The target is a protein adenylyltransferase.

Target sequence: MKLIYIKKLQEMLPELKKKYPIKYMGVFGSYVRGEQSPSSDLDILVEFNGSITLLGCAGLENELSDRLGIKVDLVSKTSLKPRIGKHVLSEVVEV

Starting nanobody (VHH) binder, numbered sequentially along the chain: QVQLVESGGGLVQAGGSLRLSCAASGYTSSISATGWYRQAPGKERELVAGIFRSIDETYYADSVKGRFTISRDNAKNTVYLQMNSLKPEDTAVYYCAAKDRGTAEFSYWGQGTQVTVSS

This is the structural model for those sequences.
């Protein structure tokens, strides 16, 4: 179960990279730990290799949510919700 | 398959410095992140520092922030841990660990290198 979104993201990533300056994408949080509930967000760590606006970041987050059918919480240095800690490094799954 | 070999451990006086190296061989392009763990006698293994292979993000445990620096040389497939201002509490076996793209687990581990800090 926890790998299904990673596979979907791997399939989407080449097209997403045409639209957004994505350098890195990884999944972390409750979905990786197997602790998700029906209301849990899918936490995605992203880094960009160029400038992206807050609107561009929100657009990516919304597109991911729409295409995956679950709420996505996009995290990066330039996102609205920056929070990287010890548990993220130890659990993140690079797409 | 990836093999990791640590070096640089030893005995040092409190306040001193050591640099640990973690040399990776095999299919190293699959590595997404490398970390240094340590384990003191009677304690659980703890992550001390980590670095992503492809982005400039690092992590440090609170107990080592400002004293330890992790870095990488991707051309040499080597990750370093510079340890400054060493304390007796830093005494442990230090392990290099790495994980593959597409996995959550640190599944590659070195044999460990002993660091002993005397007072």
């Amino acid at each position: 179960m926890k790998l299904i979104y990673i596979k979907k993201l791997q399939e989407m990533l080449p097209e997403l990279k045409k639209k957004y300056p994505i350098k890195y994408m990884g999944v972390f949080g409750s979905y990786v730990r197997g602790e998700q509930s029906p209301s849990s967000d899918l936490d995605i760590l992203v880094e960009f290799n160029g400038s992206i606006t807050l609107l561009g970041c929100a657009g990516l987050e919304n597109e991911l949510s729409d295409r995956l059918g679950i709420k996505v919480d996009l995290v990066s240095k330039t996102s609205l919700k920056p929070r990287i800690g010890k548990h993220v490094l130890s659990e993140v799954v690079e797409v | 398959q990836v093999q990791l070999v640590e070096s640089g451990g030893g005995l040092v006086q409190a306040g001193g410095s050591l640099r640990l190296s973690c040399a990776a061989s095999g299919y190293t392009s699959s590595i997404s992140a490398t970390g240094w763990y340590r384990q003191a006698p009677g304690k659980e293994r703890e992550l001390v520092a980590g670095i992503f292979r492809s982005i400039d993000e690092t992590y440090y445990a609170d107990s080592v922030k400002g004293r330890f620096t992790i870095s990488r040389d991707n051309a040499k497939n080597t990750v370093y841990l510079q340890m400054n201002s060493l304390k007796p509490e830093d005494t442990a076996v230090y392990y290099c660990a790495a994980k593959d793209r597409g996995t959550a687990e640190f599944s590659y581990w070195g044999q460990g290198t002993q660091v002993t800090v005397s007072s």

Every gain, loss or lack of change described here is a computational estimate, as is every structure; none is measured.

What happens when the binder takes two edits together, S32D in CDR1 and I55H in CDR2?

Result: The pair is predicted to impair binding severely, so the starting design remains the parent sequence. In the parent, S32 rests against target E94, and I55 lies against target K23, Y24 and E47. The variant has no reliable placement on the target. An aspartate may repel E94, and histidine may fit poorly where isoleucine sat, but the two effects cannot be separated.

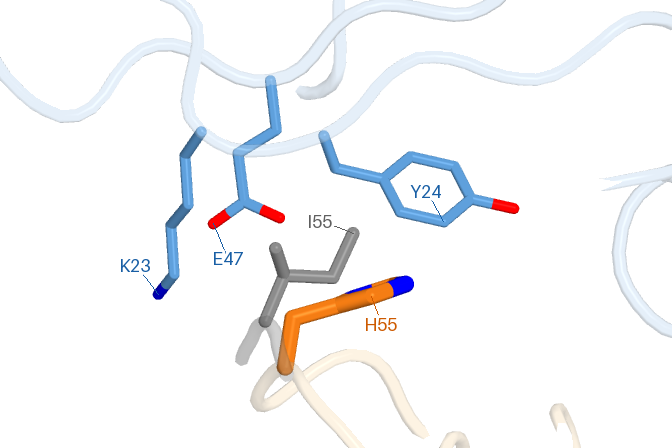
The I55H edit near target K23, Y24 and E47; in close-ups the old side chain is gray, the new one orange and target residues blue. Dashes in these pictures mark polar contacts in a single prediction; some don't hold up in repeat predictions, and the text doesn't count them.

What does proline do at the same CDR1 position, as the single edit S32P?

Result: A much weaker binder is expected, and the edit is dropped. Serine's contact with target E94 gives way to an uncertain binding geometry. Proline removes both the hydroxyl and the backbone NH and restricts the loop, any of which could be responsible.

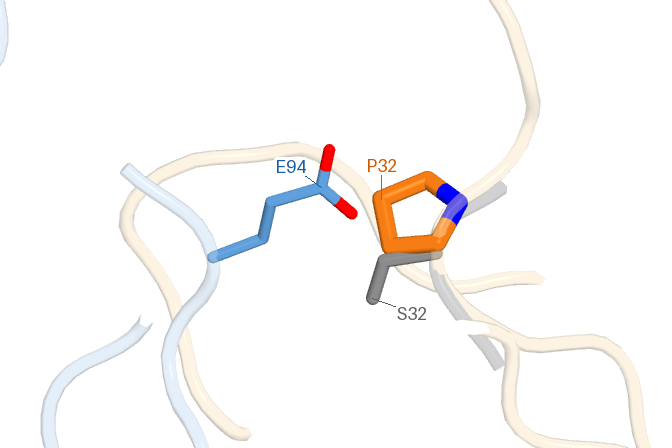
The S32P edit beside target E94.

How does the binder respond to R101I in CDR3?

Result: This edit is predicted to improve binding, and the variant becomes the parent sequence. Arginine lies against target E94 and forms a salt bridge with it; isoleucine keeps the packing without the charge. The salt bridge is therefore dispensable here. A compact, less flexible side chain may cost less to hold in place, though the contacts alone do not explain the gain.

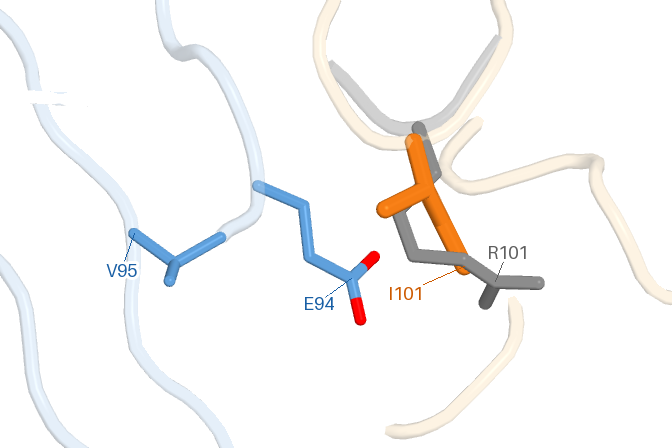
The R101I edit with target E94 and V95.

What follows from pairing G50N with S54D in CDR2?

Result: Predicted binding is greatly impaired, and neither edit is kept. In the parent, G50 only grazes target L89, while S54 brushes target K23, Y24 and E94. The variant cannot be placed with confidence. Asparagine might crowd the space that glycine leaves open, or aspartate might bring negative charge too near E94.

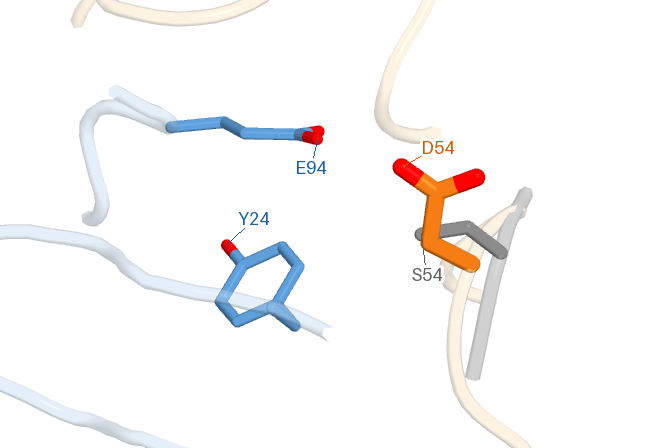
The S54D edit near target Y24 and E94, with the variant overlaid on the parent's pose.

And if S54G in CDR2 comes together with G102R in CDR3?

Result: The variant is expected to be a far weaker binder, and the parent stands. Binder G102 normally makes a backbone-to-backbone hydrogen bond with target E94, while S54 touches the target only lightly. With both edited, no dependable complex emerges. Arginine could disturb the backbone pairing, or the new glycine could loosen CDR2.

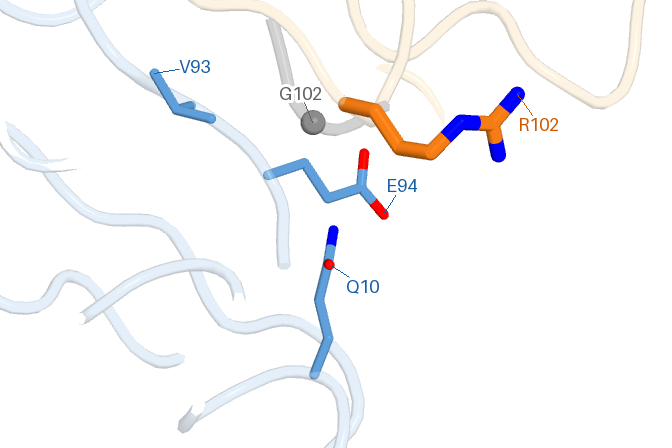
The G102R edit near target Q10, V93 and E94, with the variant overlaid on the parent's pose.

What about S32P combined with the CDR2 edit F52I?

Result: Together they are predicted to impair binding sharply, and both are discarded. The parent sets S32 against target E94 and the F52 ring against target L89 and V92, whereas the variant finds no convincing position. Isoleucine may cover that hydrophobic surface less well, but S32P has already caused a large loss alone, so this says little about F52I.

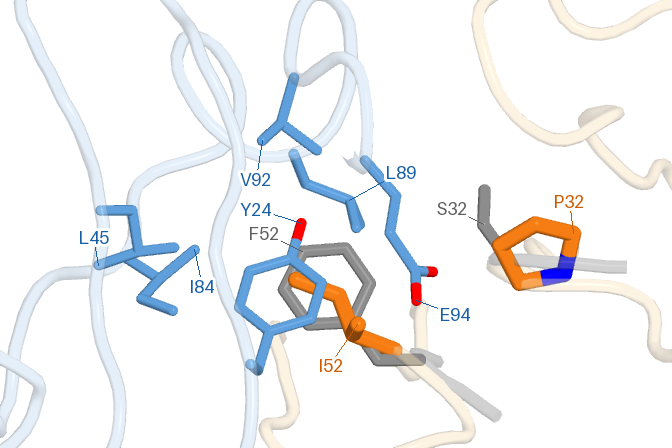
The F52I and S32P edits with target Y24, L45, I84, L89, V92 and E94.

What does arginine do in CDR2, through the single edit S54R?

Result: A stronger binder is expected, and S54R joins R101I in the parent sequence. Where serine hardly reached the target, arginine lies against target Y24 and forms a salt bridge with E94. Its long stem and positive tip seem well matched to an aromatic ring near an acid. Elsewhere, binder L47 and F106 gain contact with target L89, and binder F52 with target V88. In exchange, binder I55 leaves target K23 and E47, and binder Y59 leaves target L89.

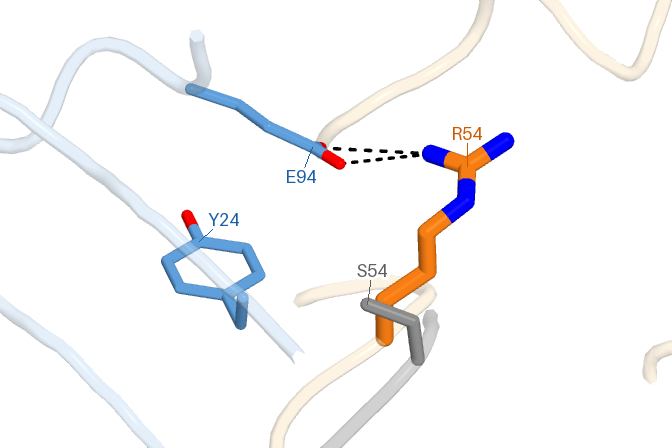
The S54R edit with target Y24 and E94.

How does I101N, a small polar residue in CDR3, compare?

Result: It is predicted to impair binding heavily, so isoleucine stays. The parent's I101 packs against target E94, but the asparagine variant has no trustworthy pose. Both arginine and isoleucine support a complex, which suggests that this position uses the stretch of nonpolar carbon that they offer and asparagine largely lacks.

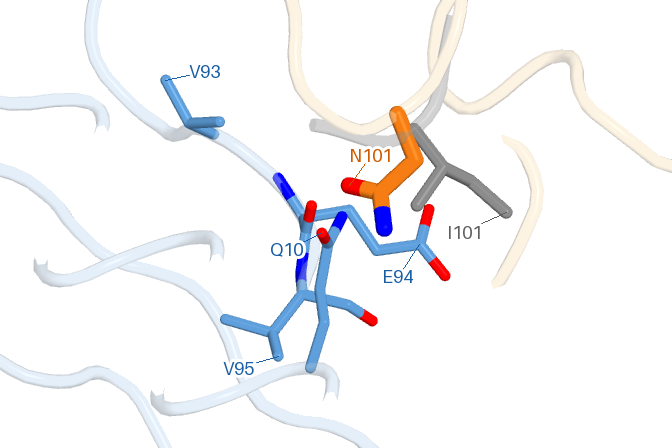
The I101N edit near target Q10, V93, E94 and V95, with the variant overlaid on the parent's pose.

What changes when R54Q puts glutamine in CDR2?

Result: The variant is expected to be a weaker binder, and R54 is retained. Glutamine only skims target K23 and E94, giving up both the salt bridge and the packing against target Y24. Binder I55 regains target E47, but binder F52 loses target V88. A polar side chain apparently needs arginine's reach or charge to do the same work.

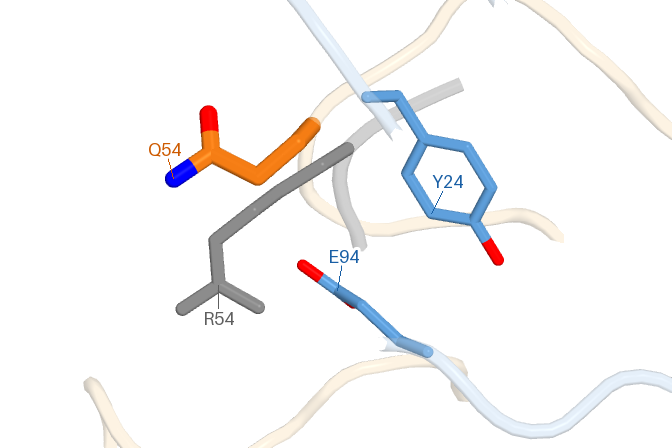
The R54Q edit with target Y24 and E94.

What is the effect of one added methyl group in CDR3, G102A?

Result: A large impairment of binding is predicted, and glycine remains. The parent's backbone hydrogen bond from G102 to target E94 cannot be traced in the variant, whose placement is uncertain. Alanine may alter the loop's preferred shape, but the contacts do not show why so small an edit costs so much.

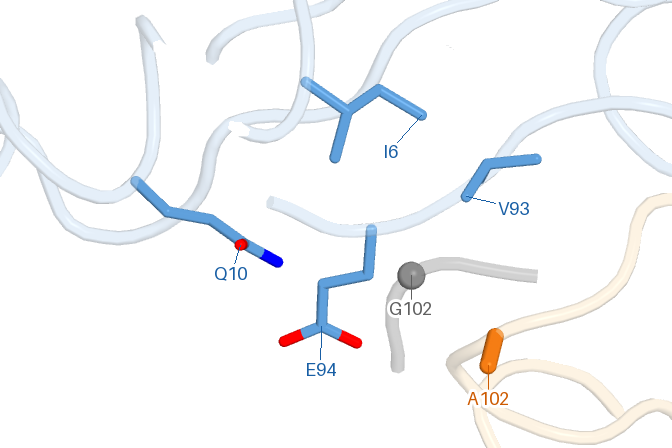
The G102A edit among target I6, Q10, V93 and E94.

Suppose two acidic residues become leucines, E57L in CDR2 and D100L in CDR3?

Result: The combination is predicted to improve binding, and both edits enter the parent sequence. E57 packed only against target K77, whereas L57 reaches target K77, K81 and V88. Leucine plausibly suits the valine and the carbon stems of the two lysines. Binder S32 also gains a hydrogen bond to target E94, and binder I55 adds contacts with target L45 and E47. Position 100 has no lasting target contact before or after, but it could act through loop shape or overall charge, so neither edit earns sole credit.

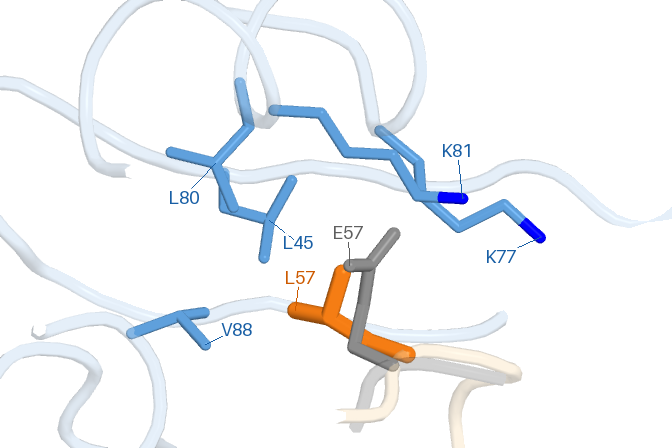
The E57L edit among target L45, K77, L80, K81 and V88.

Where does Y59Q in CDR2 lead?

Result: It leads to what is expected to be a weaker binder, and is set aside. Tyrosine rests against target K86. With glutamine, the nanobody adopts a different pose, in which Q59 meets target T53 and L54 and hydrogen-bonds to the backbone of that leucine. The aromatic ring may help hold the original arrangement, and the new hydrogen bond apparently does not compensate for leaving it.

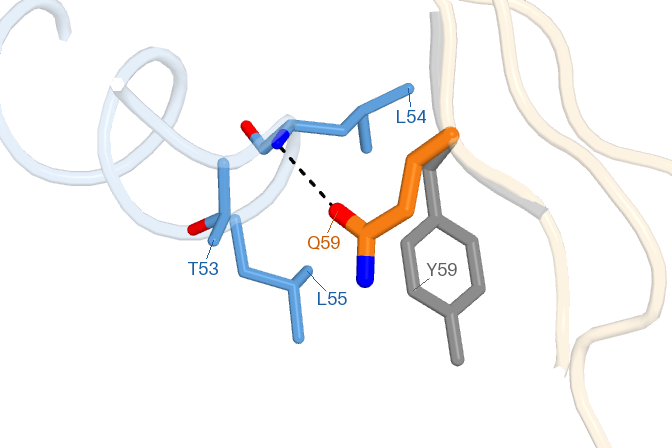
The Y59Q edit near target T53, L54 and L55, with the parent overlaid on the variant's pose.

How do I31R in CDR1 and I55L in CDR2 fare together?

Result: They are predicted to impair binding, leaving the parent unchanged. Binder position 31 only brushes target E94 with either side chain, so the arginine gains no salt bridge. L55 keeps target Y24, E47 and K77 but loses L45, and binder R54 slips off target Y24. Isoleucine's branching may fit this patch better, although I31R could share the blame.

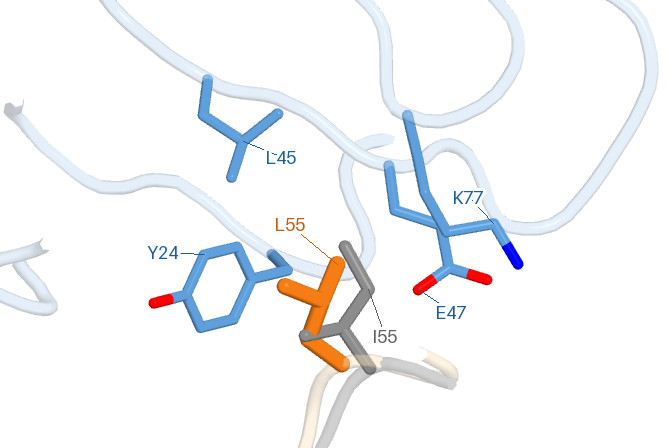
The I55L edit with target Y24, L45, E47 and K77.

What comes of two glutamates, S32E in CDR1 and G50E in CDR2?

Result: This variant is expected to be a much weaker binder and is not carried forward. In the parent, S32 hydrogen-bonds to target E94, and G50 sits at the edge of contact with target L89. The variant yields no reliable complex. In the parent's pose, one glutamate would face another acid and the other would approach a hydrophobic residue, so either could be costly.

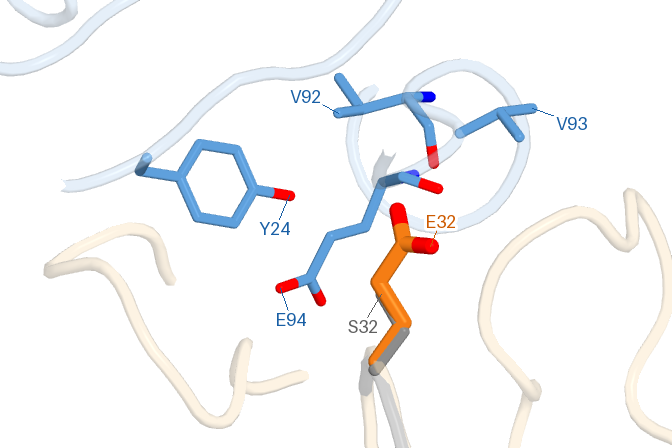
The S32E edit near target Y24, V92, V93 and E94, with the variant overlaid on the parent's pose.

What if the arginine moves one place along CDR2, through R54S and I55R?

Result: The move is predicted to impair binding greatly, so R54 and I55 stay. The pose shifts, and S54 hydrogen-bonds to target E47 in place of arginine's contacts with Y24 and E94. R55 makes no persistent contact, where isoleucine touched target Y24, L45, E47 and K77. Binder R53 picks up a salt bridge to target E94, but binder D56 comes close to the like-charged target E47. Binder S32 also loses its hydrogen bond, and L57 its contact with target K81. Net charge is unchanged, so placement and packing seem to be what matter.

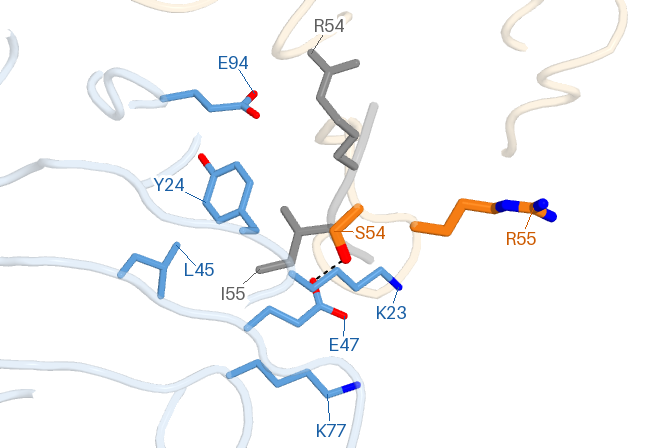
The R54S and I55R edits with target K23, Y24, L45, E47, K77 and E94.

What does alanine do in CDR2, as L57A?

Result: A weaker binder is expected, and leucine is kept. Alanine touches target I84 in place of K77, K81 and V88. Its neighbours are affected too, with binder R54 losing target Y24 and binder I55 losing target L45. This single edit suggests that leucine's bulk is useful, though it does not reveal what D100L contributes.

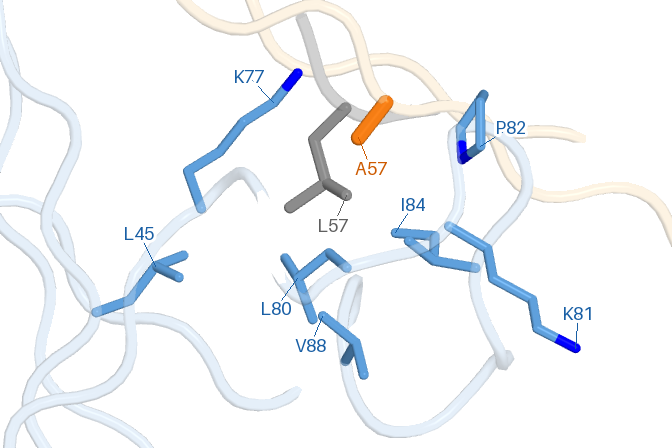
The L57A edit among target L45, K77, L80, K81, P82, I84 and V88.

How does exchanging one hydrophobic CDR2 residue for another, F52M, affect the design?

Result: Binding is predicted to be severely impaired, and the parent keeps F52. Phenylalanine covers target V88, L89 and V92. The methionine variant sits differently on the target, with M52 against target L54, C57 and A58. Hydrophobicity alone seems insufficient, and the flat, rigid ring may be what locates the binder on its patch.

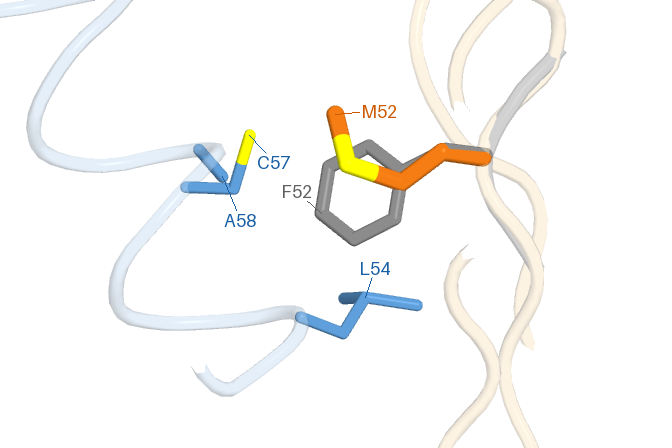
The F52M edit near target L54, C57 and A58, with the parent overlaid on the variant's pose.

What happens with lysine in CDR3, as G102K?

Result: The edit is predicted to impair binding and is not adopted. Lysine only grazes target Q10 and V93, and the backbone hydrogen bond to target E94 disappears. So do the hydrogen bonds from binder S32 to target E94 and from binder K99 to the target L89 backbone, along with binder F52's contact with target V88. New packing by binder L47, L57 and K99, against target K86, L45 and S90 respectively, appears not to repay those losses.

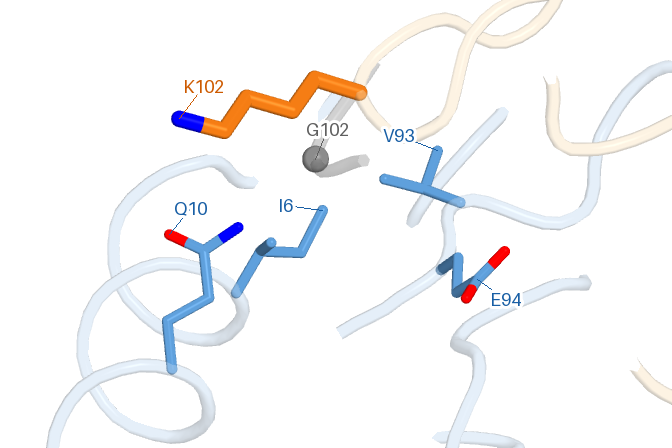
The G102K edit among target I6, Q10, V93 and E94.

And with asparagine at that position, G102N?

Result: Predicted binding is essentially unchanged, and the parent sequence keeps glycine. Asparagine preserves the backbone hydrogen bond to target E94, packs against target I6 and Q10, and hydrogen-bonds to Q10. The cost of taking its amide out of water may offset these added contacts. Since alanine does far worse, size alone cannot govern this position. Asparagine, like glycine, readily adopts backbone angles that are awkward for most residues, which may explain why it is tolerated when alanine and lysine are not.

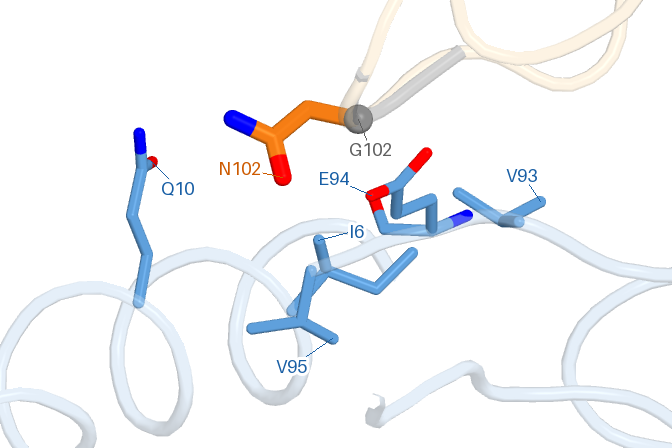
The G102N edit among target I6, Q10, V93, E94 and V95.

The best design overall carries S54R, E57L, D100L and R101I. It is expected to be a far stronger binder than the starting nanobody, and its interface is modelled with confidence.

Final sequence: QVQLVESGGGLVQAGGSLRLSCAASGYTSSISATGWYRQAPGKERELVAGIFRRIDLTYYADSVKGRFTISRDNAKNTVYLQMNSLKPEDTAVYYCAAKLIGTAEFSYWGQGTQVTVSS

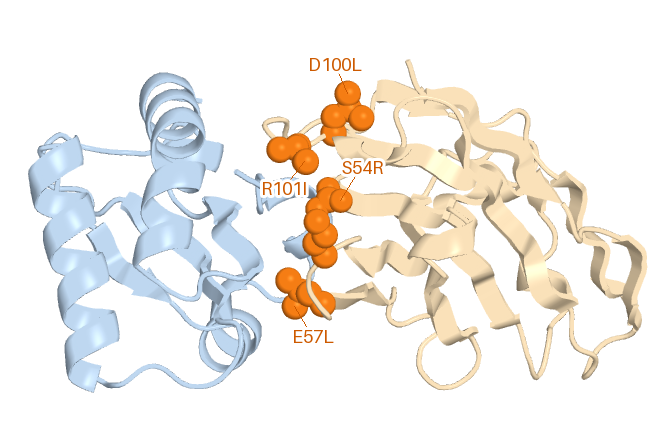
The whole final complex, with the target pale blue, the binder pale orange and the side chains that differ from the start as orange spheres.

What, then, does this target want from a binder? The predictions favor hydrophobic packing centred on CDR2, with an aromatic F52 over target V88, L89 and V92, a branched I55 against target Y24, L45, E47 and K77, and a leucine at 57 against target K77, K81 and V88. Around these, binder Y59 meets target K86, while the binder's framework L47 and CDR3 F106 both contact target L89.

They also favor surrounding target E94 with complementary binder residues: a small hydrogen-bonding serine at 32, a long positive arginine at 54, a nonpolar isoleucine at 101 that also reaches target V95, and glycine or asparagine at 102 to keep the backbone pairing. Binder K99 adds hydrogen bonds to the target backbone at L89 and V92, although, like L47 and F106, it is never edited.

The choices they disfavor are proline at 32, methionine at 52, glutamine at 54 or 59, alanine at 57, asparagine at 101, and alanine or lysine at 102. Acidic side chains near target E94 and replacements for binder I55 also look unfavorable, though that evidence comes only from paired edits.